# Fitting a nanobody to the phosphatase PtpB

The site on PtpB, a low molecular weight protein-tyrosine-phosphatase from Staphylococcus, poses a problem of mixed chemistry. Its aromatic side chains lie near charged residues and exposed loop backbone, so a binder has to cover greasy surface without leaving polar groups short of partners.

Target sequence: MRIIFVCTGNTCRSPMAESIAKHLLPEHQIESRGLFAVSQQTISKHAQTILEKHHLELPTNAQPFTKDDLTADLILTMTQEHLGLLIQSFGSYPQMDTLSHFVQETGDIKDPYGLALDVYEETYQQLARKINKIVKDKLV

Starting nanobody (VHH): QLQLVESGGGLVQAGGSMRLSCAASGSSTNYVDGWHRQAPGKQRELVAAINDDGAGSDDSVKGRFTISRDNTKNTVYLQMNSLKVEDTAVYYCARLDLRNNDKTYWGQGTQVTVSS

In silico complex, binder last:
Amino acid sequence: MRIIFVCTGNTCRSPMAESIAKHLLPEHQIESRGLFAVSQQTISKHAQTILEKHHLELPTNAQPFTKDDLTADLILTMTQEHLGLLIQSFGSYPQMDTLSHFVQETGDIKDPYGLALDVYEETYQQLARKINKIVKDKLV
Amino acid sequence: QLQLVESGGGLVQAGGSMRLSCAASGSSTNYVDGWHRQAPGKQRELVAAINDDGAGSDDSVKGRFTISRDNTKNTVYLQMNSLKVEDTAVYYCARLDLRNNDKTYWGQGTQVTVSS
């Protein structure tokens, strides 16, 4: 499957989600995008530190979500606000959801941007737990 | 209530320059600011974005458009140089509040028309 994680700038949350999911789903095509991403903007230093601490490969630099990404099998946003923006910009499609709702949970993935490293670790742990539920419960 | 008011749009000849301004109400910081555009019959696309870590523009306008902001005036700018007919669109500023679960605020848009 081709799975795309979506957040704001594609420098904090969705890059960590991409790296986690690539590790857990090595046979799938895992990507990330940002709704306010500028192409080639580098991943947050704190996000890099957390991913390296957990021995994960760093993802590529930021990429904006475009209409070509609508061909993905699954498009998972970090927040309900992100999902609303995605629908407003590109239309509603059945493969669009929030990560939390897709794994039958509530709550948005908190934005760690501008906060301390330990907040990024909390975000990482939240992402890792939810993405593990994709592996166990949603994909066979 | 955060409100965004764009100004500076209008008619310009190809090769010309134009500066868009986006005045924001409110006092908070920690925003991601962006300029988007929507040409007739096309989807809205990000043109440029800025946060505390830096700024950048989409590859289609790289080298021609520059985003900046003045936090003391709570204003975001888009400097557009070497304008092309293809840059004709409604330009929207947007501000995403990092502390309010990425709640996004949009301006009403300003028309930019580039004539040949």

All structures and binding effects here are computed predictions, not measurements. Numbering is sequential along each chain and follows no antibody scheme.

In the starting model, binder residues V32, H36, L46, A49, A94 and L96 surround target F36. Binder D53 and L98 meet target Y113, and binder D102 forms a salt bridge with target R13. Each trial adds one mutation to the parent sequence, meaning the best design so far, and is judged against it.

## Trial 1: D52T

Binder D52, in CDR2, only grazes target Y113. With threonine there, the modelled interface is essentially unchanged, and the parent sequence stays. T52 hydrogen-bonds to Y113 and the backbone of binder D53 bonds to target Q41, but these additions bring no net benefit.

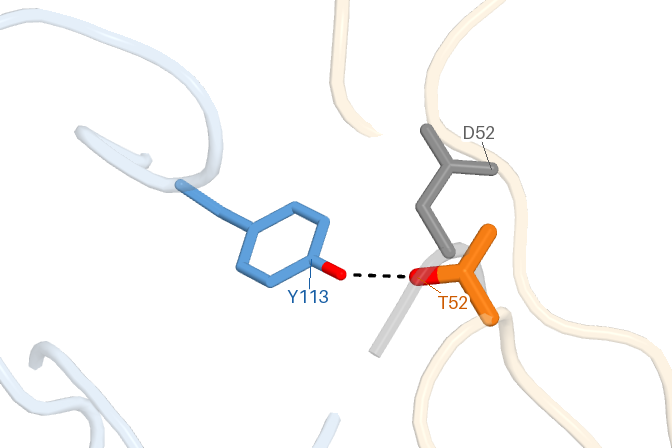
D52T beside target Y113, with the old side chain in gray, the new one in orange and the target in blue. These views use one predicted model apiece and draw its polar contacts as dashes; the description keeps to bonds found in a majority of the models.

## Trial 2: G56F

Phenylalanine replaces a CDR2 glycine that lies at the edge of target V38. The modelled interface deteriorates, and the binder has no reliable placement. A large ring may need more room than this spot offers.

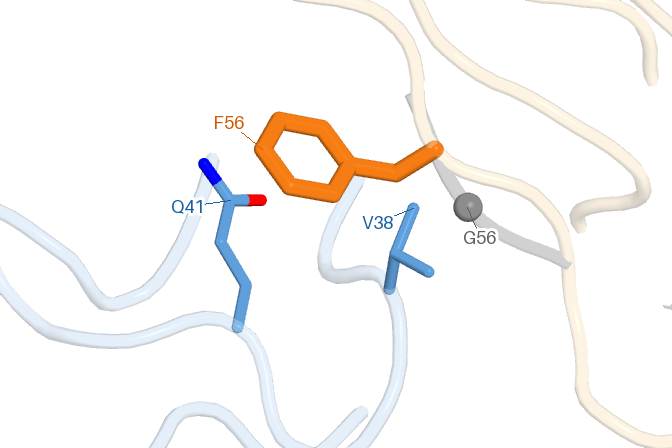
G56F with target V38 and Q41.

## Trial 3: D58I

Binder D58, also in CDR2, makes marginal contact with target P64. Swapping it for isoleucine leaves the modelled interface about level, so aspartate stays. I58 finds no lasting partner, which suggests a peripheral position.

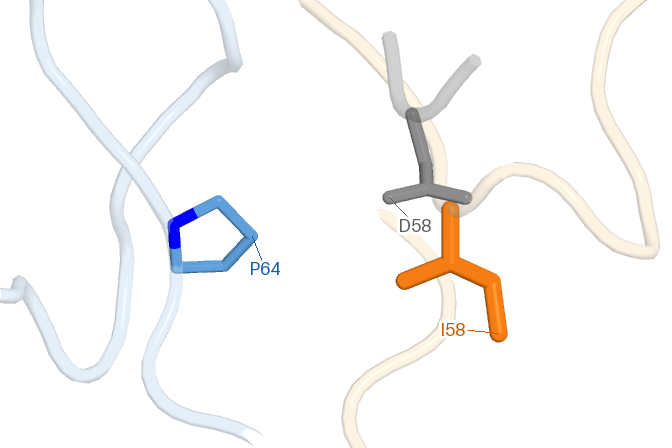
D58I near target P64.

## Trial 4: G56S

The glycine next to target V38 now becomes serine. The modelled interface holds steady, and the mutation is not kept. S56 rests against target V38 and S39 and hydrogen-bonds to the S39 backbone. A small side chain apparently fits where phenylalanine does not.

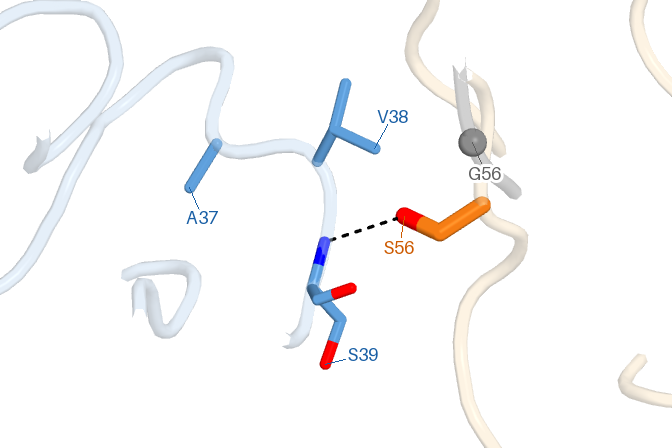
G56S alongside target A37, V38 and S39.

## Trial 5: A49K

The methyl group of binder A49, in CDR2, sits against target F36. With lysine in its place, the modelled interface deteriorates. No dependable arrangement emerges, plausibly because a long, charged side chain suits this close hydrophobic contact poorly.

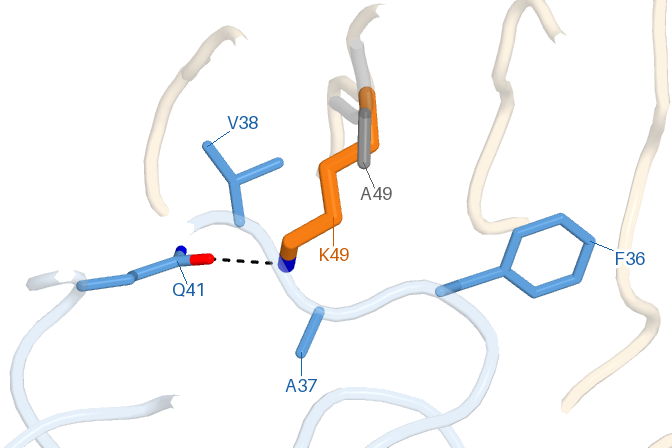
A49K with target F36, A37, V38 and Q41.

## Trial 6: D52N

This mutation turns the aspartate skimming target Y113 into its neutral amide. The modelled interface improves, and D52N enters the parent sequence. N52 touches Y113 just as lightly, so the contacts do not explain the gain. Losing the charge may help, but cannot be the whole reason, since threonine is also neutral.

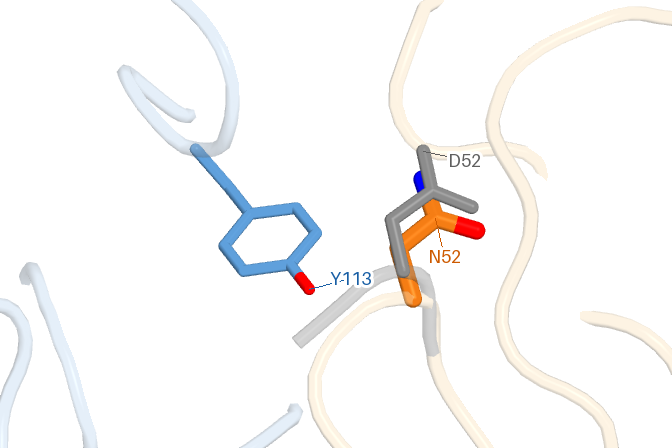
D52N next to target Y113.

## Trial 7: G34Y

Tyrosine replaces binder G34, a CDR1 residue in faint contact with target F36. The modelled interface deteriorates sharply, leaving the binding geometry uncertain. With other binder residues already gathered around F36, glycine probably provides the space that the target's ring occupies.

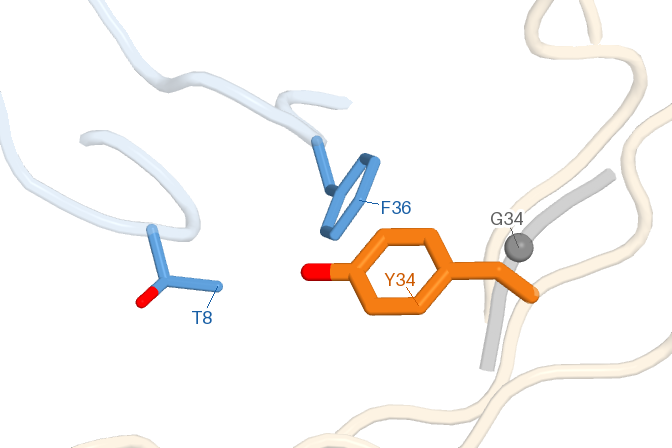
G34Y with target T8 and F36.

## Trial 8: R99L

Binder R99, in CDR3, hydrogen-bonds to the backbone of target D111 and Y113. Changing it to leucine makes the modelled interface deteriorate severely. There is no trustworthy pose to inspect, but leucine's side chain cannot donate hydrogen bonds, so the loss of that anchor is a likely cause.

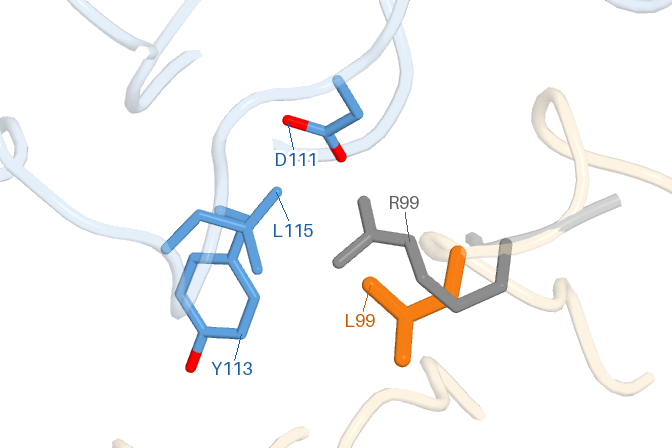
R99L with target D111, Y113 and L115.

## Trial 9: N52S

Serine takes the place of the asparagine at the fringe of target Y113. The modelled interface deteriorates, so N52 stays. S52 hydrogen-bonds to Y113, while binder D102 loses a hydrogen bond to target T8, which may contribute to the decline. As with threonine, a direct bond to Y113 does not guarantee a gain.

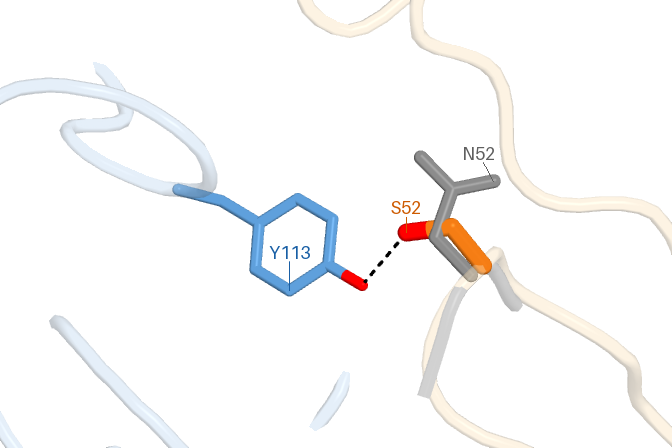
N52S beside target Y113.

## Trial 10: A49L

In the current parent sequence, A49 lightly brushes target F36, A37 and V38. Leucine here causes a large deterioration in the modelled interface, and the binder cannot be placed with confidence. Since both lysine and leucine fare badly, size looks like the shared problem.

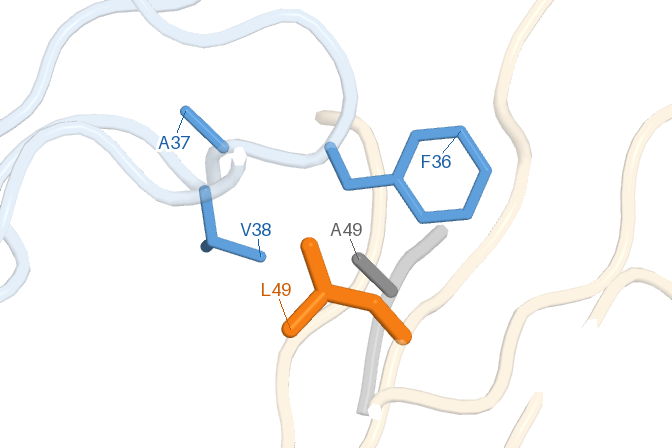
A49L with target F36, A37 and V38.

## Trial 11: S28I

Binder S28, in CDR1, has no persistent contact with the target. When it becomes isoleucine, the modelled interface improves greatly, and S28I is carried forward.

I28 has no steady target partner either. Elsewhere, binder framework residue R44 gains packing and a backbone-to-backbone hydrogen bond with target S89, while binder N101 lets go of target D108. An indirect effect on loop shape or binder orientation is possible, but no local contact explains the result.

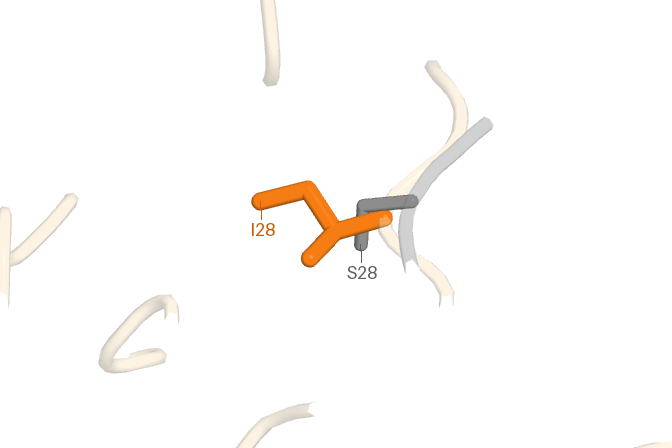
S28I, with no target residue close enough to be drawn.

## Trial 12: D53T

Binder D53, in CDR2, lies against target Y113 and hydrogen-bonds to it, while its backbone bonds to target Q41. The modelled interface deteriorates steeply on substitution with threonine. T53 bonds to Q41 but no longer engages Y113. Packing also disappears between binder A49 and target F36, and between binder R99 and target L115. The carboxylate's hold on Y113 may therefore help seat the wider interface.

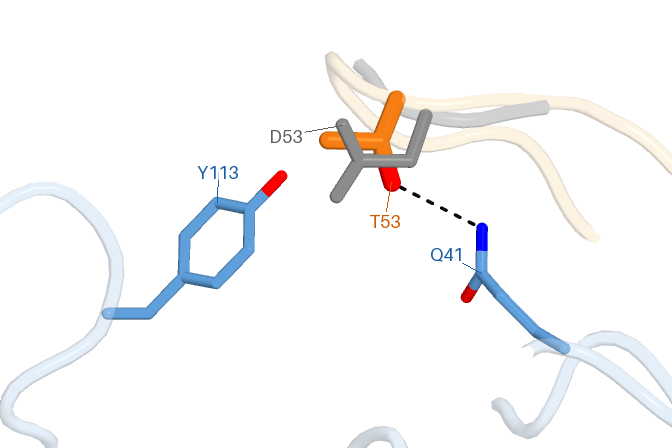
D53T with target Q41 and Y113.

## Trial 13: L96V

Binder L96, in CDR3, nestles against target T8 and F36. Shortening it to valine improves the modelled interface, and L96V joins the parent sequence.

V96 keeps both contacts. Binder L98 now reaches target T8, binder N30 hydrogen-bonds to the target Y113 backbone, and the binder T104 backbone bonds to target E81. In exchange, binder D53 loses its bond to target Q41, and binder D102 its bonds to target T79 and H82. The smaller side chain may let neighbouring loops settle more favorably.

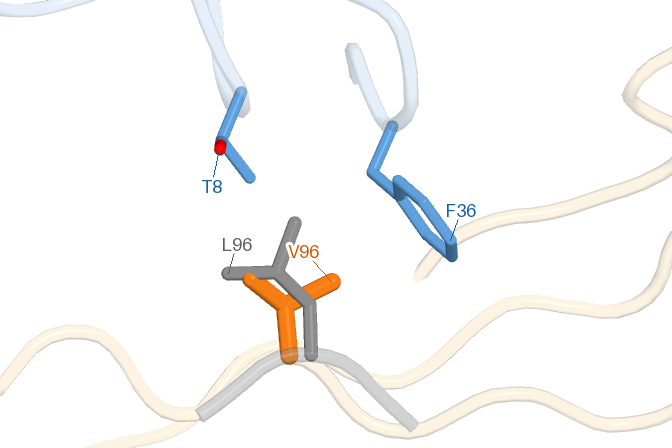
L96V against target T8 and F36.

## Trial 14: T104D

Aspartate replaces binder T104, a CDR3 residue that contacts target F36 and bonds through its backbone to target E81. The modelled interface deteriorates heavily, with no well-defined pose. A carboxylate would probably be costly to bury beside F36 and might also repel E81.

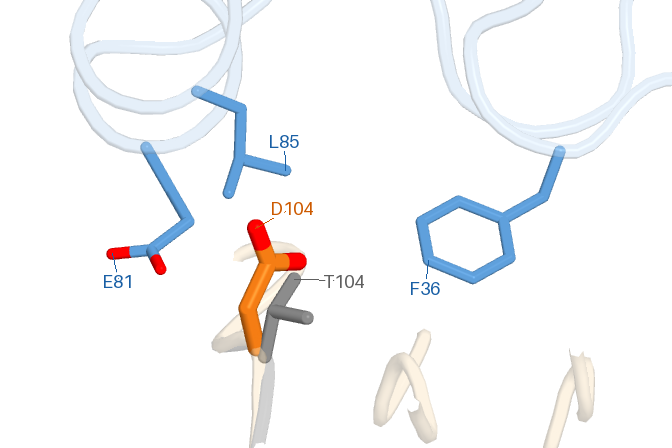
T104D laid onto the parent's pose, with target F36, E81 and L85.

## Trial 15: G34L

The CDR1 glycine bordering target F36 becomes leucine. A major deterioration of the modelled interface follows. L34 does contact F36, and binder D102 regains its bond to target H82. However, binder V32 loses target T8 and F36, and binder R44 loses its packing with target S89. Together with the tyrosine result, this suggests that bulk here props the surfaces apart.

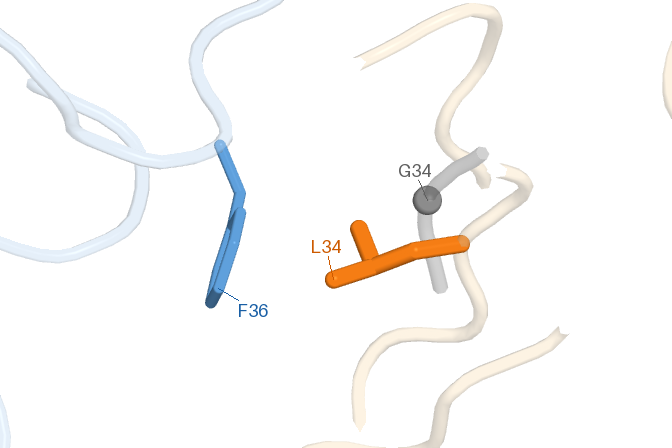
G34L beside target F36.

## S28I/D52N/L96V and what PtpB wants from a binder

The best design of the series carries S28I/D52N/L96V. Its modelled interface is much improved over the start and is predicted with confidence.

Final sequence: QLQLVESGGGLVQAGGSMRLSCAASGSITNYVDGWHRQAPGKQRELVAAINNDGAGSDDSVKGRFTISRDNTKNTVYLQMNSLKVEDTAVYYCARVDLRNNDKTYWGQGTQVTVSS

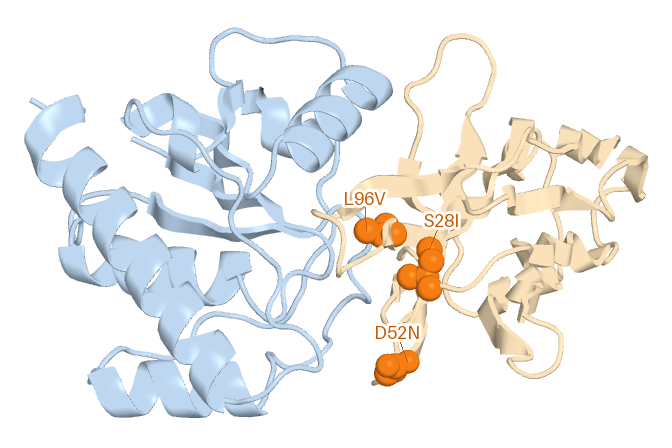
The whole final complex, with the target in pale blue, the binder in pale orange and the side chains of S28I/D52N/L96V as orange spheres.

The predictions favor a snug, largely hydrophobic pocket for target F36, formed by binder V32, H36, L46, A49, A94, V96 and T104. Compact residues suit it: glycine at 34, alanine at 49 and valine over leucine at 96. Binder framework residues Q43, R44 and W106 extend the interface to target F90, S89 and L85, respectively.

Around target Y113, the models prefer specific polar chemistry, with binder D53 bonding to the tyrosine and binder R99 to the loop backbone. Binder D102 retains its salt bridge to target R13, although no trial tests it directly. Asparagine at binder position 52 and isoleucine at 28 are also favored, for reasons their own contacts do not reveal.

The predictions argue against bulk at binder positions 34, 49 and 56, against aspartate at 104, and against giving up the hydrogen-bonding groups of D53 and R99.